# A Nanobody Against a CHC2 Zinc Finger Domain: Mutations at the Interface

The target is the Zinc finger CHC2-type domain-containing protein from Xanthomonadales.

Target sequence: MKASLPMNTRQAVASMRGLYGKPRRLPEHWRDRLPDPDAYYRARIPSLGKAHGNGWAQGRCPFHDDGTASLSVNLAHGGWKCFAGCGGGDLVGFHVRVSGLPFTDAVRDLLGVRA

Starting binder, a nanobody (VHH), numbered like the target straight along the chain: EVQLQASGGGLVQAGGSLRLSCAASGRTYSIFQMAWFRQAPGKEREFVTAIRRSDGSTSYTDSVKGRFTISRDNAKNTVYLEMNSLKPEDTAVYYCATTAIVTIKILTNDLEYQYWGQGTQVTVSS

Structure prediction before any mutation:
Amino acid sequence: MKASLPMNTRQAVASMRGLYGKPRRLPEHWRDRLPDPDAYYRARIPSLGKAHGNGWAQGRCPFHDDGTASLSVNLAHGGWKCFAGCGGGDLVGFHVRVSGLPFTDAVRDLLGVRA
Amino acid sequence: EVQLQASGGGLVQAGGSLRLSCAASGRTYSIFQMAWFRQAPGKEREFVTAIRRSDGSTSYTDSVKGRFTISRDNAKNTVYLEMNSLKPEDTAVYYCATTAIVTIKILTNDLEYQYWGQGTQVTVSS
């Protein structure tokens, strides 16, 4: 199928589905198979300090030139937030950002399964 | 947690070419940057080139620019180093290394790299 002009968003999406096929499903119970957040974050953010109550630790944000401890991560459940405005989310969201992969591929990467 | 296997070294005449490979296995999601370092006899290990996983950004030491090209096959967790126009001063053991450290910079200091492969010897004769 050829598009000879800029297509509207609906038409472009339909064309891409025809080329790529259906997305593959993630494995069952994949959330239970994610890496331990403590090990995950400490390997990536050497500046993380000791965890406080409820599992939160602070360190330098790796997404901007951070001279202060602007990043908070939860070493129990994997949530994170940069209080300098770089963003936040869960462990998979962090991995999407550092890997450059779409969501399902980022999960597969974390699980060690092929895309 | 990451294991690296480097290969592709050998003996080549000046002006020749070699292609090195470094295959990663284990917890490969820990790879943020992969790099090549080299060490000639009696010299300190030096940075050659690196590629960042997230966006494919690269950096090269000045002495290899235009002659060496790093690339990565993300699906295979493998990094390649194409070495062209080889010179005797390129003779060294070449090491691949990875780091999980996330940063906006390309890391060039060997102390910032956590996992190292066994080296592969490259010898360039006159």

The structures and the outcomes below are all computed; no affinity has been measured, and whether any of these designs really binds is unknown.

## 1. S54N, I104E

Affinity annotation (S54N, I104E): no predicted departure from the reference, which here is the starting design. Position 54 lies in CDR2, where S54 only grazes the target's R97, V98, S99 and G100; N54 sits more firmly against V98 and S99. Position 104 lies in CDR3, where I104 rests on the target's F63, H64 and D65. E104 gives up F63 but hydrogen-bonds to the backbone of D65. The new polar contact may roughly offset the lost nonpolar one, although E104 also brings a negative charge near the acidic D65. The reference is unchanged.

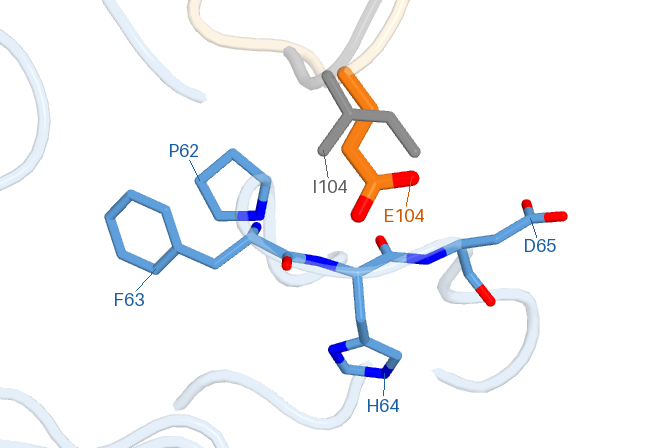
Close-up of I104E, with target residues P62, F63, H64 and D65. Here and below, any dashes link polar atoms that lie close in one sampled model; the text follows the consensus of the predictions, so the two can differ.

## 2. A100T

The A100T variant of this binder is predicted to be a weaker binder than the reference. A100, in CDR3, lies against the target's A43. T100 keeps that contact and adds a hydrogen bond to the backbone of A43, while the binder's Y29 gains contact with the target's H95. On contacts alone the mutant looks richer, so they do not explain the decline. One possible inference is that a polar side chain is less at ease than a nonpolar one beside the methyl group of A43. A100 stays in the reference.

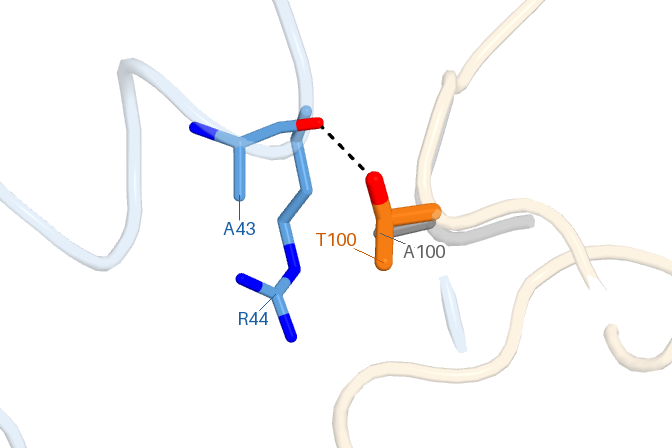
Close-up of A100T, with target residues A43 and R44.

## 3. A100P

A100P in the binder is predicted to strengthen binding to the target. P100 still lies against the target's A43. Elsewhere, Y29 reaches H95, and the backbone of I104 forms a hydrogen bond with the backbone of the target's P62. This is a single mutation, so the predicted gain belongs to it. Proline is nonpolar, like alanine, and more rigid, which may help hold CDR3 in a shape that suits the target. P100 is carried forward in the new reference.

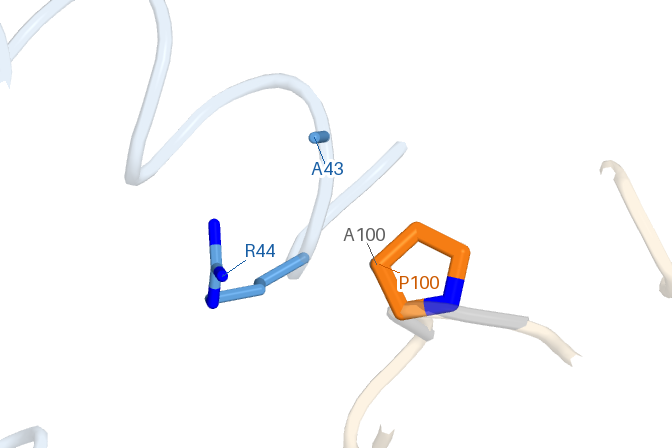
Close-up of A100P, with target residues A43 and R44.

## 4. Y29R

The Y29R variant binds the target far worse, probably. In the reference, Y29 of CDR1 touches the target's P35, Y40, R44, H95, D109 and L110, and its backbone hydrogen-bonds to R44. With R29 the model finds no placement that can be trusted, so no new contacts can be read. A likely reason is that arginine trades a broad aromatic ring for a positive charge in a site that includes nonpolar L110 and the like-charged R44. The reference keeps Y29.

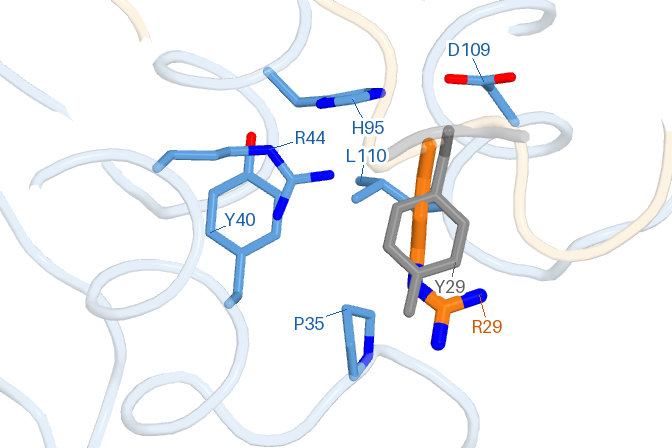
Close-up of Y29R, with target residues P35, Y40, R44, H95, D109 and L110.

## 5. Y29D, S30D

Affinity annotation (Y29D, S30D): a large predicted decline from the reference. Both positions are in CDR1. Y29 has the wide set of contacts just described, whereas S30 only brushes the target's R44. Again the modelled complex is too uncertain for the contacts of either aspartate to be read. D29 would replace an aromatic ring with a negative charge in a site containing the acidic D109, a plausible source of trouble. The two mutations arrive together, however, so the share due to S30D is unknown. Neither is kept.

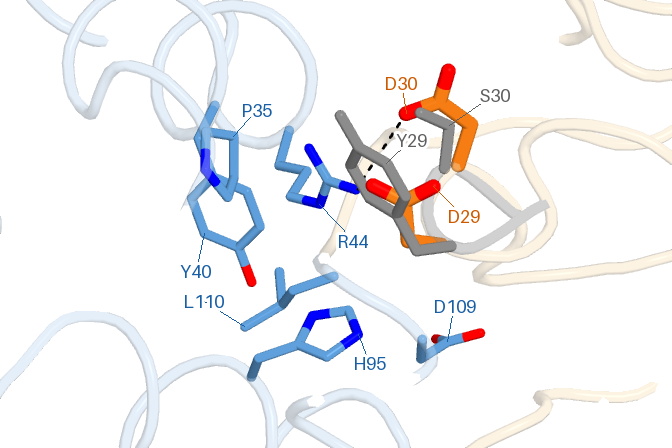
Close-up of Y29D and S30D, with target residues P35, Y40, R44, H95, D109 and L110.

## 6. R53P, P100R

The R53P, P100R variant of this binder is predicted to be a far weaker binder than the reference. R53, in CDR2, forms a salt bridge with the target's D109, and P100 lies against A43. The mutant has no reliable predicted pose. Proline carries no charge, so P53 cannot form that salt bridge, and this may contribute to the decline. R100 also puts a long, charged chain where a compact nonpolar one had been, and the pair does not show which change matters more. The reference retains R53 and P100.

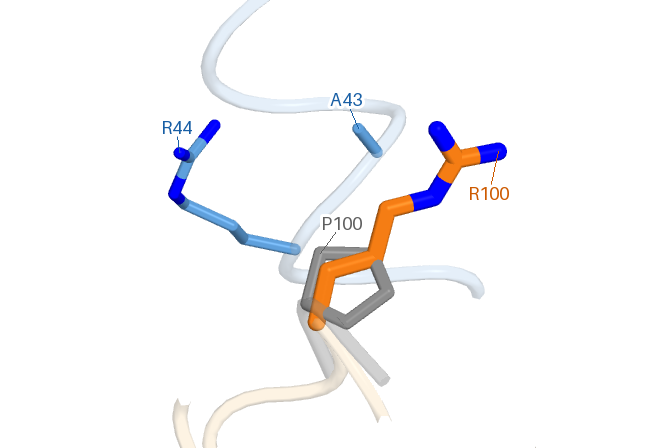
Close-up of P100R, with target residues A43 and R44.

## 7. S30L, F32Y

S30L and F32Y in the binder are together predicted to strengthen binding to the target. Both lie in CDR1. The backbone of L30 now hydrogen-bonds to the target's R44, which S30 had only brushed, and the backbone of P100 gains a hydrogen bond to R44 as well. Y32 stays against V98, as F32 did. In exchange, Y29 loses its side-chain contacts with R44 and H95. The new bonds to R44 may help, but they come from the backbone, and neither mutation can be credited alone. L30 and Y32 both enter the reference.

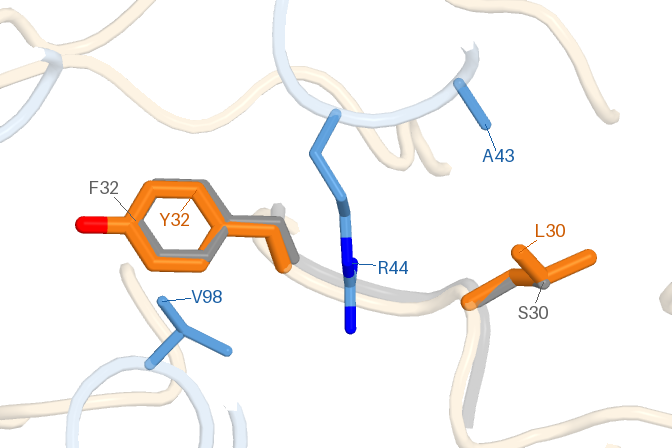
Close-up of F32Y and S30L, with target residues A43, R44 and V98.

## 8. L30K, I31R

The L30K, I31R variant binds the target far worse, probably. In the reference, the backbone of L30 hydrogen-bonds to the target's R44, and neighboring I31 in CDR1 lies at the edge of the same residue. The model offers no dependable pose for the mutant. Two positive charges introduced near the positively charged R44 would be expected to repel it, which is a reasonable inference for the pair but not for either mutation separately. L30 and I31 remain.

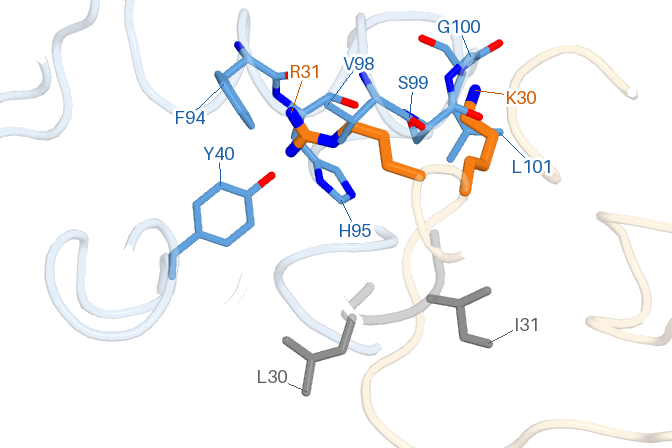
Close-up of L30K and I31R, the variant laid onto the earlier design's pose, with target residues Y40, F94, H95, V98, S99, G100 and L101.

## 9. Q114K

Affinity annotation (Q114K): no predicted departure from the reference. Q114 is in CDR3 but has no lasting contact with the target, and neither does K114. With no partner for the new positive charge, a neutral result is unsurprising. The reference keeps Q114.

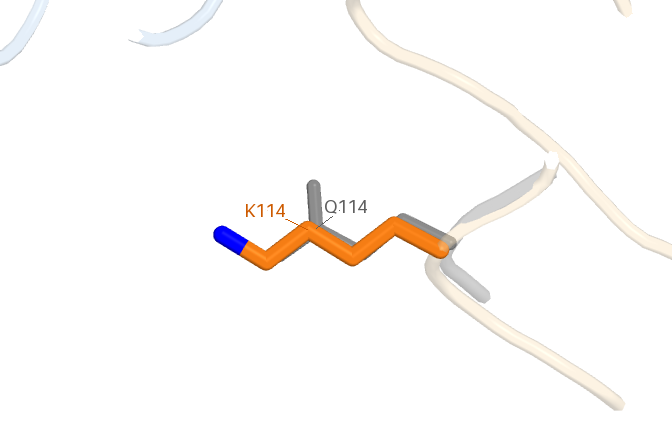
Close-up of Q114K, with no target residue close enough to be drawn.

## 10. T28D, I104L

The T28D, I104L variant of this binder is predicted to be a far weaker binder than the reference. T28, in CDR1, sits at the margin of the target's D109. D28 places a second negative charge beside it, though it also forms a salt bridge with the target's R114. L104 keeps the contacts of I104 with F63, H64 and D65. Elsewhere, the backbone hydrogen bonds from L30 and P100 to R44 disappear, as does the contact between S54 and V98. Repulsion between D28 and D109 is a plausible cause, but the paired mutation leaves it unproven. Neither change is kept.

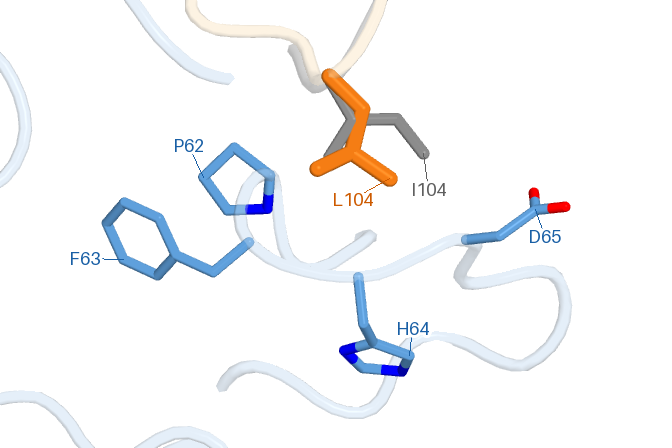
Close-up of I104L, with target residues P62, F63, H64 and D65.

## 11. Y32L, I101F

Y32L and I101F in the binder are together predicted to weaken binding to the target by a large margin. L32 holds on to V98 and adds contact with R44, while F101, in CDR3, stays on the target's P46 just as I101 does. T28 gains a hydrogen bond to D109, but L30 and P100 lose their backbone hydrogen bonds to R44. The local contacts are largely preserved, so they do not account for so large a decline, nor do they show which mutation drives it. Y32 and I101 stay in the reference.

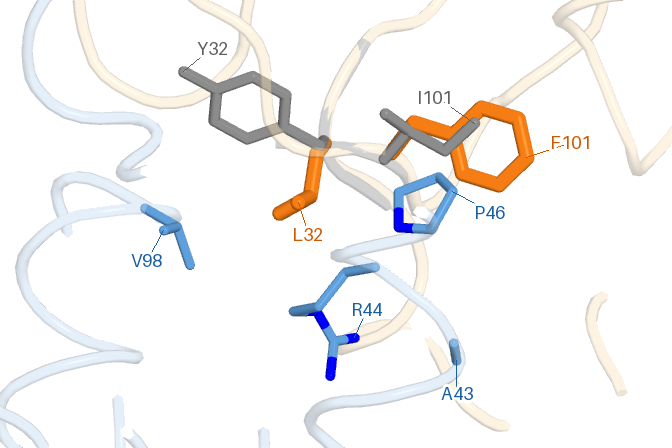
Close-up of I101F and Y32L, with target residues A43, R44, P46 and V98.

## 12. Y29F, Y32F

The Y29F, Y32F variant binds the target far worse, probably. Each mutation removes one hydroxyl group from CDR1. F29 keeps every listed contact of Y29, with P35, Y40, D109 and L110 and through its backbone with R44, and F32 remains on V98. The visible losses are again the backbone hydrogen bonds from L30 and P100 to R44. The contacts give no clear reason for the size of the decline, and the two positions cannot be separated. Both tyrosines remain.

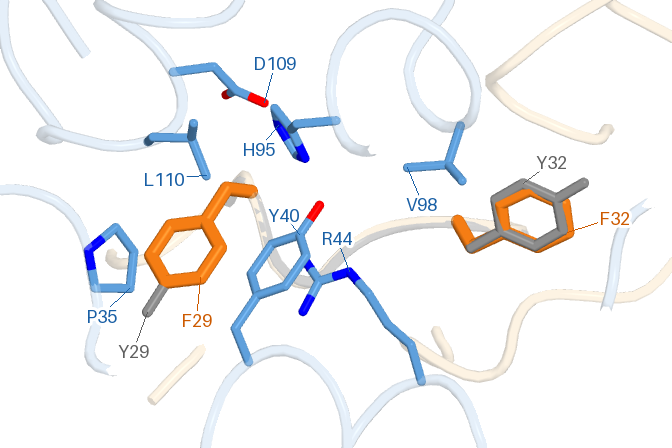
Close-up of Y29F and Y32F, with target residues P35, Y40, R44, H95, V98, D109 and L110.

## 13. Y29L, Q33I

Affinity annotation (Y29L, Q33I): a predicted improvement over the reference. L29 gives up P35 and Y40 but keeps D109, L110 and the backbone hydrogen bond to R44. Position 33, also in CDR1, has no steady contact with the target before or after. T28 gains a hydrogen bond to D109, while the backbone bonds from L30 and P100 to R44 are lost. Those two bonds are therefore not essential to a good prediction. Leucine's nonpolar side chain plausibly suits L110, but Q33I may also contribute. L29 and I33 join the reference.

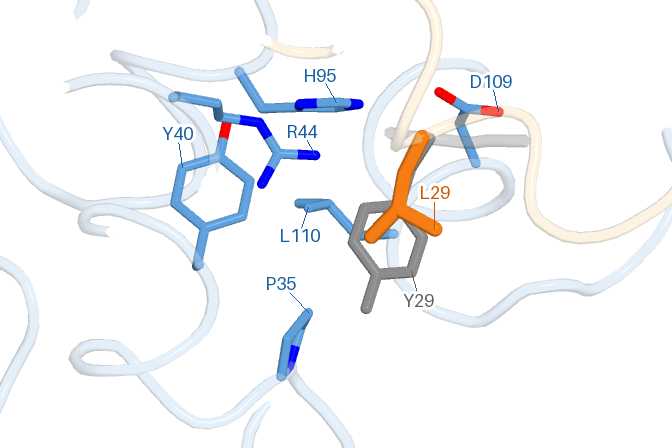
Close-up of Y29L, with target residues P35, Y40, R44, H95, D109 and L110.

## 14. I101V, T103H

The I101V, T103H variant of this binder is predicted to be a weaker binder than the reference. Both positions are in CDR3. V101 stays on the target's P46, and H103 remains at the fringe of P62, much as T103 was. The change appears next door: I104 loses its backbone hydrogen bond with P62 and its contact with F63. That loss may underlie the decline, though which mutation causes it is unclear. The reference keeps I101 and T103.

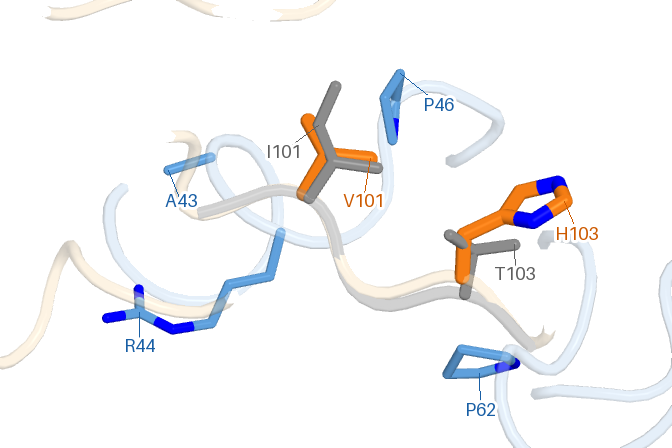
Close-up of I101V and T103H, with target residues A43, R44, P46 and P62.

## 15. T28H

T28H in the binder is predicted to weaken binding to the target by a large margin. In the reference, T28 hydrogen-bonds to the target's D109; H28 merely skims it. The whole modelled pose shifts, and L29 loses D109, L110 and its backbone hydrogen bond to R44. A new salt bridge between the binder's K105 and the target's D65 does not make up for this in the prediction. Histidine is bulkier than threonine, which may be what disturbs the fit. T28 stays.

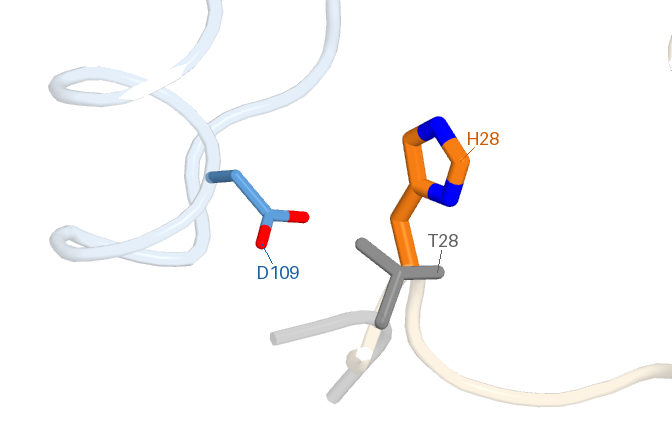
Close-up of T28H, with target residue D109.

## 16. T28Y

The T28Y variant binds the target far worse, probably. Y28 lies against D109 and L110, but the hydrogen bond from T28 to D109 is gone and the pose shifts. L29 loses its contact with D109, and R53 loses both its salt bridge with D109 and its contact with S99. A large aromatic ring may crowd the space these neighbors use. The mutation is not carried forward.

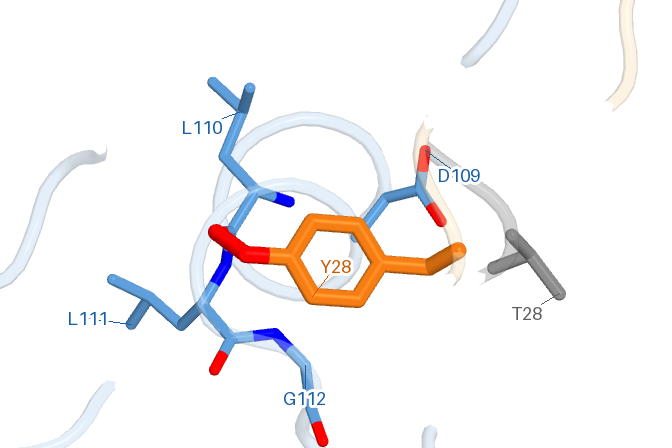
Close-up of T28Y, with target residues D109, L110, L111 and G112.

## The best design

The overall best is the reference established by Y29L and Q33I. It carries L29, L30, Y32, I33 and P100, and is predicted to bind far better than the starting design.

Final binder sequence: EVQLQASGGGLVQAGGSLRLSCAASGRTLLIYIMAWFRQAPGKEREFVTAIRRSDGSTSYTDSVKGRFTISRDNAKNTVYLEMNSLKPEDTAVYYCATTPIVTIKILTNDLEYQYWGQGTQVTVSS

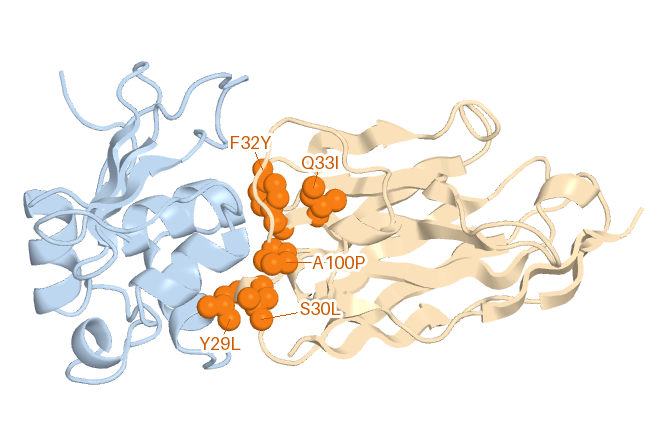
The whole final complex, target in pale blue and binder in pale orange, with the side chains that differ from the start, at positions 29, 30, 32, 33 and 100, as orange spheres.

## What this target wants from a binder

The predictions favor a CDR1 that meets D109 and L110 without crowding them. Position 28 favors threonine, small and able to hydrogen-bond to D109; histidine and tyrosine fare far worse there, as does aspartate in a pair. Position 29 favors an uncharged side chain that can rest on L110. Leucine appears in the best design, though alongside Q33I, while arginine alone and aspartate in a pair are strongly disfavored. Near R44, added positive charge at positions 30 and 31 looks unwise. Tyrosine at 32, against V98, is the safest choice, but every test of it came with a second mutation.

In CDR2, R53 offers a positive charge to D109 and is worth keeping, although its only replacement was tested together with P100R. In CDR3, position 100 favors compact, nonpolar proline beside A43, over both alanine and threonine. Isoleucine at 101, against P46, is best left alone, with the caution that its variants were also paired. V102 touches R44, P62 and V98 and was never varied. Position 104 favors contact with F63, H64 and D65, yet glutamate there, paired with S54N, made no predicted difference, so its demands are less strict. Position 114, away from the target, appears free to change.